# Designing a minibinder for an enterococcal WxL protein

The target is the WxL domain-containing protein of Enterococcus malodoratus.

Target sequence: MMNKLLGGVTIGMITLGICGLGSIASADTTAVEYDVDSTYTLIIPQRVELNADTVTNMSIKTVNRNLDPGQTIGVSITSGMDSDGQIKLERNGSSSDTLTSSLNVNSSPVLMSDPIVGSFSGYEVAETEIASIEFGVPQGNKLAGGYSQTLVFTASPQ

Starting binder: DEYEVEDDDDGKTVKFAVTDENGAEVDVEVEVDDDDNPDVTYTITLPDPSAILSFYMTIIVNFN

This is the structural model for those sequences.
């Protein structure tokens, strides 16, 4: 119930080593600073159902981004993919029965040595695709049933 | 980190805080469409781009 939906959203729980570690805001001197806050919004599918007999495409998008000059955000795959850019979809009820699907960005495999699937910078109010990910047709012994795998993506400053 | 879950009729909203590089809390809100839509999307707004965010995506396929 809640864990499944929250399991698709683990923002902040993996960022334990974030820059806020040990940082304590202390301001004895107050300067009145008026600037436009830097921000962005990601639009992300929580779940992707692969086509059984053709490739499947998905998009990660931004909207209302307004980043400081020189600031770039990269989105990477940080878990759920092997070193060759393959995911193993495990059969529900029989995890040793697997199918594989390849991950590609710009017609090239996503590799754990360079796992960035998209990056963005600058100012853009409109909804804009920043990553286009292609999943290959699942390969293997296609026994009846449902198969799944979880990917973890990380958005971070570059 | 503290998490709040709001369960409404159209979906669920998860609110939580992350900490930026200066120790300030950044509130993140995620809206997830409910379980009757297989193409669920969610929207994550970061009012501090220095934060590091990780999120899950579930990949499925069915054979019948």
């Amino acid at each position: 119930m809640m864990n499944k939906l929250l399991g698709g959203v683990t923002i902040g729980m993996i960022t334990l080593g974030i820059c806020g570690l040990g940082s304590i805001a202390s301001a004895d001197t107050t300067a009145v600073e008026y600037d436009v806050d830097s921000t962005y919004t990601l639009i992300i599918p929580q779940r992707v159902e692969l086509n059984a007999d053709t490739v499947t495409n998905m998009s990660i998008k931004t909207v209302n981004r307004n980043l400081d000059p020189g600031q770039t955000i990269g989105v990477s795959i940080t878990s759920g993919m092997d070193s060759d850019g393959q995911i193993k979809l495990e059969r529900n009820g029989s995890s040793s029965d697997t199918l594989t699907s390849s991950l590609n960005v710009n017609s090239s495999p996503v590799l754990m040595s360079d796992p960035i699937v998209g990056s963005f910078s600058g100012y853009e109010v409109a909804e804009t695709e920043i990553a286009s990910i292609e999943f290959g047709v699942p390969q293997g012994n296609k026994l009846a049933g449902g198969y799944s795998q979880t990917l973890v993506f990380t958005a971070s400053p570059q | 980190d503290e998490y709040e879950v709001e369960d409404d009729d159209d979906g669920k909203t998860v609110k939580f805080a992350v900490t930026d590089e200066n120790g300030a809390e950044v509130d993140v809100e995620v809206e997830v469409d409910d379980d009757d839509n297989p193409d669920v999307t969610y929207t994550i707004t970061l009012p501090d781009p220095s934060a590091i965010l990780s999120f899950y995506m579930t990949i499925i396929v069915n054979f019948n």

All structures and effects on binding described here are computed predictions, not laboratory measurements.

## The margin of the interface

Binder Gly23, in a loop, only grazes target Ser23. What does G23S do?

It is predicted to be beneficial and becomes the running best. The new serine makes no lasting target contact, though binder Phe55 now also meets target Leu42 and Ile60, and binder Thr13 bonds to target Gln46. Any benefit is probably indirect.

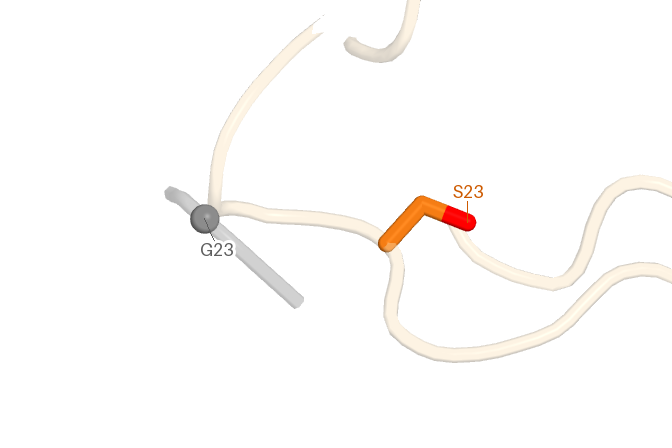
G23S, with the old side chain gray and the new orange; target residues, otherwise blue, are too distant to appear. In every panel, a dashed line is a polar contact in that particular model; the text goes by what most predictions agree on, which may be fewer bonds.

## The paired strands

Binder Tyr42 and Ile44 touch target Gln46 and Ile44, respectively. Binder Phe55 rests against target Leu42, Ile44, Ile60 and Phe153, and binder Phe63 against target Ala52, Leu99, Lys142 and Tyr147. How do Y42V, I44V, F55Y and F63T fare together?

They are predicted to be neutral, so the running best stands. Tyr55 adds hydrogen bonds to the target backbone at Pro45 and Gln46, and Thr63 at Leu143 and Gly145. These may offset the packing lost by the three smaller side chains.

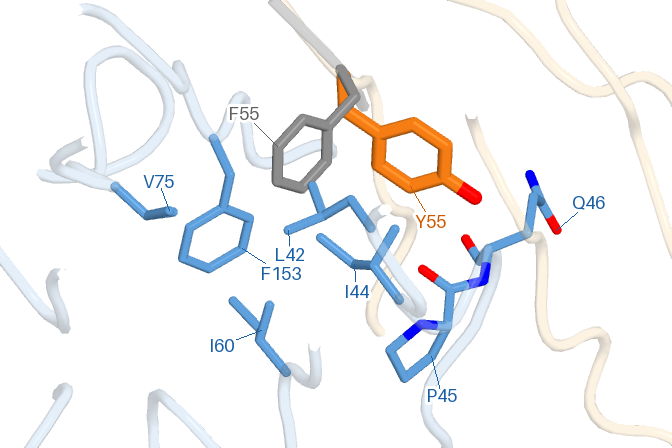
F55Y beside target Ile44, Pro45, Gln46 and Phe153.

What follows from D48E, I52D and L53R? Binder Asp48 brushes target Ser38, Ile52 lies against target Ser156, and Leu53 pairs its backbone with target Ala155.

The variant scores below the running best. Asp52 bonds to target Ser156 and Arg53 keeps the pairing, but two hydrogen bonds elsewhere disappear. Charges may suit this stretch less than hydrophobic side chains do.

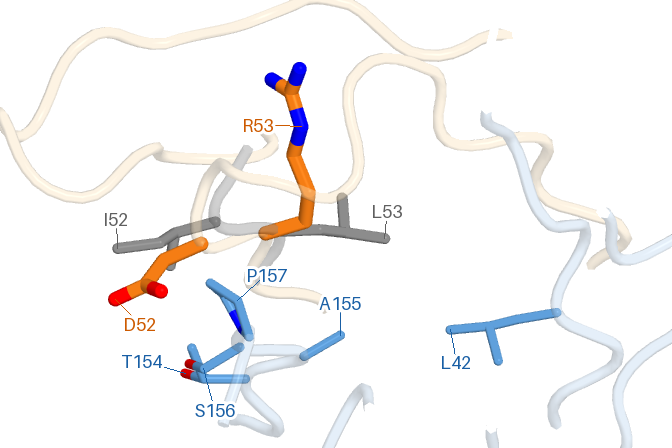
I52D and L53R near target Thr154, Ala155 and Ser156.

Binder Ser50 skims target Gln71 and Pro157, while binder Met57 nestles among target Pro45, Val48, Met58 and Phe153. What if they change along with the strand-pairing Leu53 and Phe55, through S50F, L53Y, F55R and M57I?

This step is expected to reduce affinity greatly, and no reliable binding arrangement emerges. Putting arginine on a hydrophobic patch is a plausible cause, although the four replacements cannot be separated.

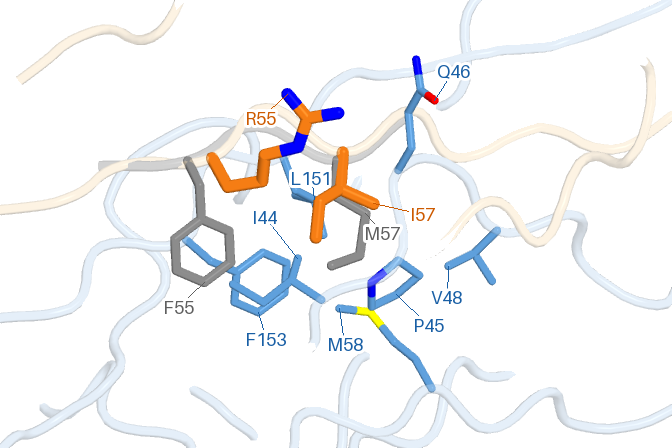
M57I and F55R with target Ile44, Pro45, Met58 and Phe153.

Binder Val32 has no stable target contact, Thr43 touches target Ile43, Ser54 bonds to target Thr154, and Phe55 covers its hydrophobic patch. What is the effect of V32A, T43F, S54D and F55Y?

The set is predicted to strengthen binding and is carried forward. Phe43 spreads across target Thr41, Ile43 and Val63. Asp54 keeps the bond and adds target Val152, while Tyr55 bonds to the backbone of target Pro45. Wider packing and the added hydroxyl may both contribute.

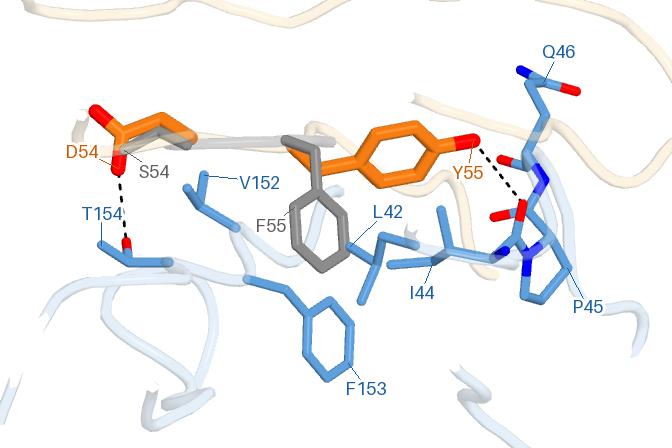
F55Y and S54D beside target Pro45, Val152, Phe153 and Thr154.

With binder Phe43 covering target Thr41, Ile43 and Val63, what does F43N do alone?

The variant is predicted to bind far worse. Asn43 bonds to target Thr41, but the packing is gone and the binder sits differently. This surface appears to reward nonpolar coverage, which a small amide cannot supply.

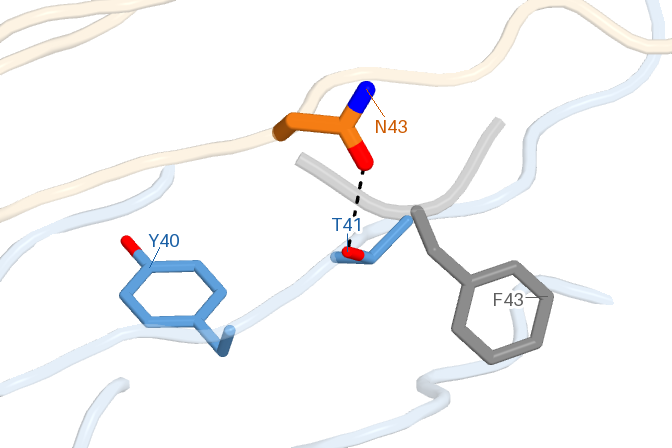
F43N near target Tyr40 and Thr41, with the old binder overlaid on the new pose.

## The binder's C-terminal stretch

Binder Val14 lightly touches target Gln46, Thr58 pairs with target Gln46 and Val48, and Ile60 lies against target Arg47, Glu49 and Ser148. How do V14N, T58L and I60Q compare with the running best?

They score far below it, leaving no trustworthy complex to inspect. Threonine and isoleucine are beta-branched and favor extended strands, so losing both may destabilize the pairing.

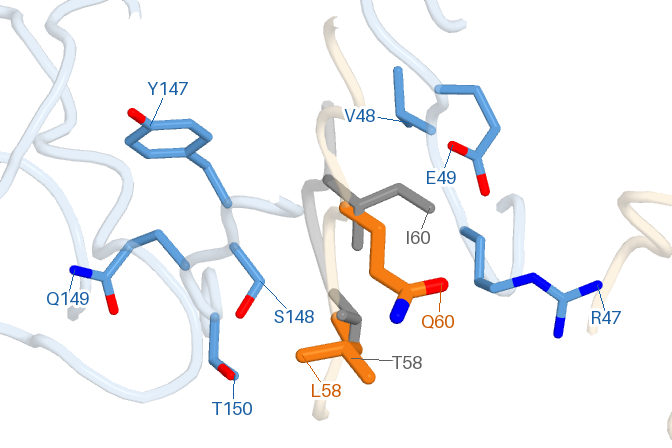
I60Q and T58L among target Arg47, Val48, Glu49 and Ser148.

What about S23G, P47L and F63L? Binder Ser23 has no lasting target contact, Pro47 grazes target Ser38 and Thr39, and Phe63 still meets target Ala52, Leu99, Lys142 and Tyr147.

This combination is expected to enhance affinity and becomes the running best. Leu63 keeps those partners except Ala52, which binder Val61 picks up, and binder Leu53 settles against target Ala155. Leucine may fit the site more comfortably, though Leu47 could also help through loop shape. The earlier serine is evidently dispensable here.

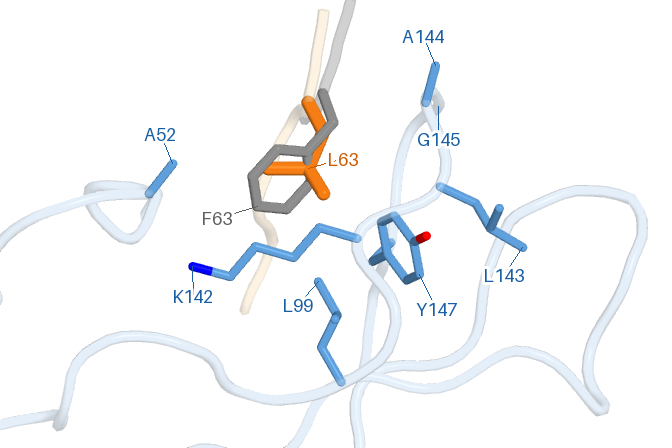
F63L amid target Ala52, Leu99, Lys142 and Tyr147.

Binder Asn62 hydrogen-bonds to target Glu49, Asn64 brushes target Ala144, and Glu31 has no steady partner on the target. What comes of E31D, N62F and N64D?

They are predicted to weaken binding. Phe62 lies against target Glu49 and Gly146 but cannot form the hydrogen bond. A nonpolar ring may be a poor neighbor for that carboxylate.

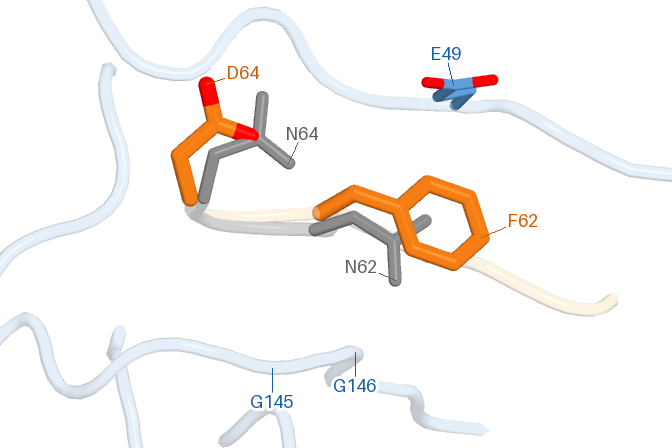
N62F and N64D near target Glu49, Gly145 and Gly146.

## The strand core and adjoining loops

Binder Tyr42 pairs with target Ile44 and touches target Gln46, while binder Ile44 pairs with target Leu42. What happens with Y42F and I44L, plus the outlying E31D?

The result scores below the running best. Both pairings survive and Leu44 touches target Ile44, but binder Tyr55 loses a hydrogen bond and its packing against target Gln46. Small shifts in the strand may disturb its neighbors.

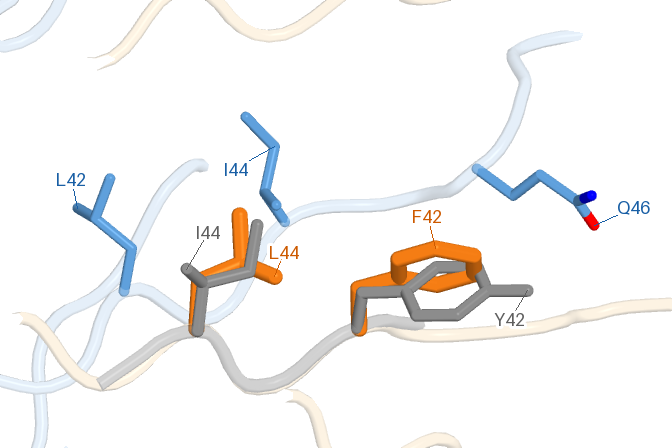
Y42F and I44L alongside target Leu42, Ile44 and Gln46.

How do S50D, M57L and N62D fare? Binder Ser50 skims target Gln71, Met57 contacts target Ile44, Pro45, Met58 and Phe153, and Asn62 bonds to target Glu49.

Predicted affinity is essentially unchanged, and the running best stays. Leu57 keeps methionine's partners and adds target Val48, suggesting that leucine fits. Asp50 gains a bond to target Gln71, perhaps balancing the one that Asp62 loses.

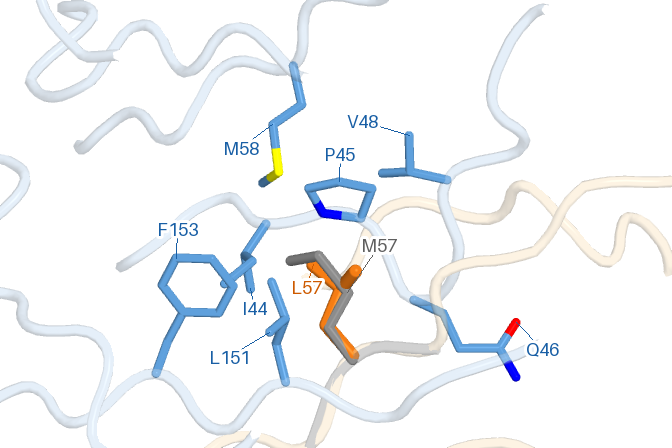
M57L among target Ile44, Pro45, Val48, Met58 and Phe153.

Binder Leu53 both pairs with and leans on target Ala155, whereas binder Asp9 and Glu31 hold no target contact. What do D9E, E31L and L53P do?

They are predicted to be strongly deleterious. Pro53 retains both interactions, so the contacts do not explain a drop this large. Proline's constrained backbone may strain the strand.

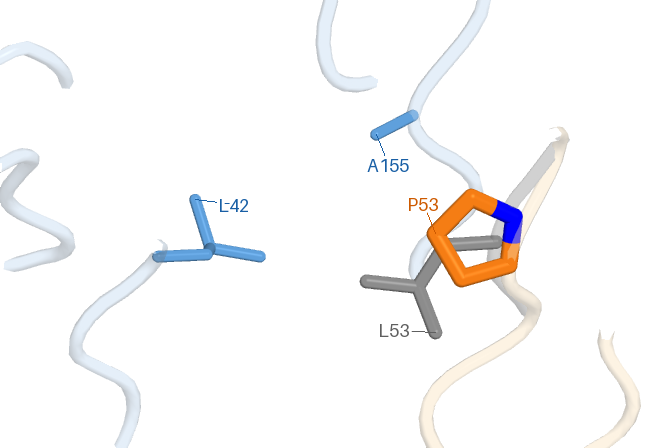
L53P beside target Leu42 and Ala155.

What results from D39L, L46I, A51E and M57F? Binder Asp39 grazes target Arg47, Leu46 rests on target Tyr40, Ala51 skims target Ala155 through Pro157, and Met57 occupies its hydrophobic site.

The design is predicted to bind much worse. Ile46 keeps leucine's contacts, but Phe57 leaves target Ile44 and Pro45 for Gln46, Arg47, Val48 and Leu151, and binder Tyr55 loses contacts. The rigid ring may be too bulky, though it is not tested alone.

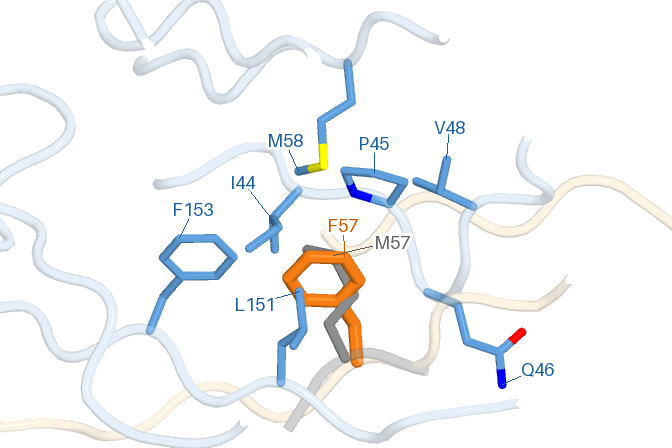
M57F with target Ile44, Pro45, Val48, Leu151 and Phe153.

Binder Thr45 bonds to target Thr41, and Leu47 brushes target Ser38 and Thr39. What if the outlying Glu31 and the packed Met57 change with them, in E31P, T45S, L47F and M57L?

This step is expected to reduce affinity. Ser45 picks up target Gly7 and Gly8, and Phe47 meets target Leu6 and Gly17, while binder Tyr55 loses hydrogen bonds. Since M57L appears in a neutral step, the other replacements are likelier causes.

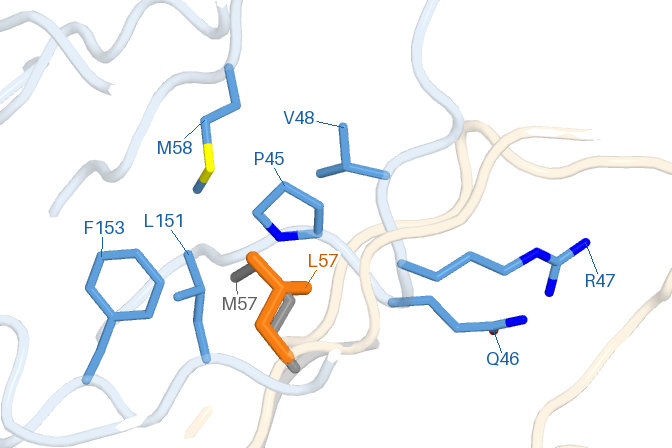
M57L near target Pro45, Arg47, Val48, Met58 and Phe153.

Binder Ile59 sits among target Val48, Leu50, Ile87, Leu89, Phe135 and Leu151. What does I59Y do?

It is predicted to weaken binding sharply. Tyr59 lies against target Ile44 and Phe153 instead, and its backbone pairing with target Gln149 is gone. The pocket probably cannot accommodate a larger side chain with a polar tip.

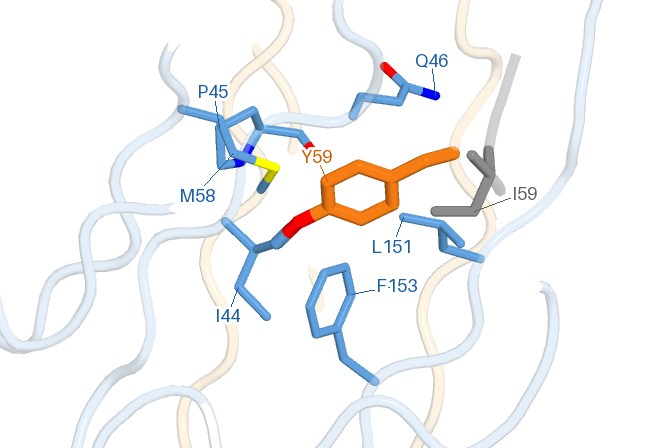
I59Y near target Ile44, Leu151 and Phe153, with the old binder overlaid on the new pose.

Binder Pro49 tucks against target Ser38, Thr39, Tyr40 and Leu67, Leu53 meets target Ala155, and Asn62 bonds to target Glu49. How do P49R, L53W and N62G fare?

The variant scores far below the running best and cannot be placed confidently on the target. Losing the compact proline, adding a bulky tryptophan or loosening the strand with glycine could each be responsible.

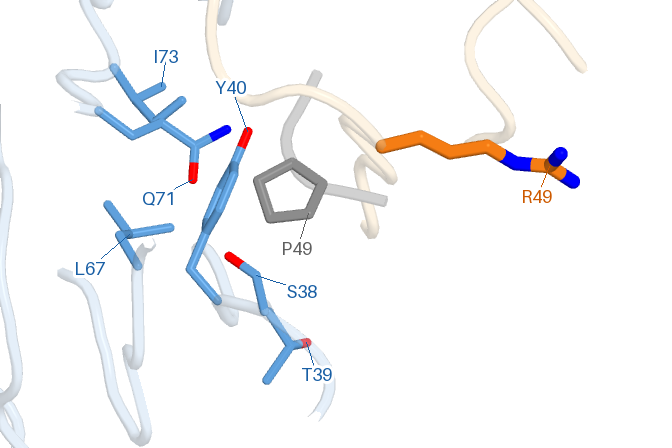
P49R overlaid on the earlier pose, beside target Ser38, Thr39, Tyr40 and Leu67.

## The whole interface

The overall best design comes from the step with S23G, P47L and F63L. It differs from the start by V32A, T43F, P47L, S54D, F55Y and F63L, and is predicted to bind far better, with a confidently modelled interface.

Final binder: DEYEVEDDDDGKTVKFAVTDENGAEVDVEVEADDDDNPDVTYFITLLDPSAILDYYMTIIVNLN

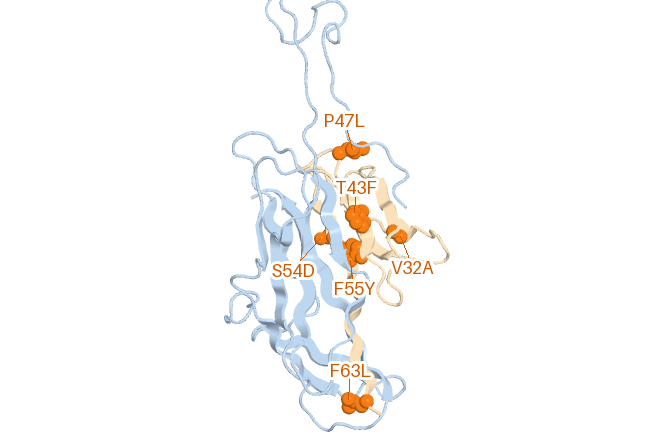
The final complex, with the target pale blue, the binder pale orange and side chains changed from the start as orange spheres.

The predictions favor a binder whose residues 40–46 and 53–63 pair backbone to backbone with the target's strands. The clearest side-chain preferences, each tested by a lone replacement, are phenylalanine at binder position 43 and isoleucine in the hydrophobic pocket at 59.

Combined replacements suggest more tentative choices for the binder: tyrosine at 55 to pack and bond to the target backbone, methionine or leucine at 57, and leucine at 63. They also favor keeping Pro49, hydrophobic residues at 52 and 53, beta-branched residues at 58 and 60, and a small polar residue at 62.

The predictions disfavor asparagine at 43 and tyrosine at 59 and, less certainly, proline at 53, arginine at 55 and an aromatic ring at 57. New contacts at the edges do not appear to make up for a disturbed core.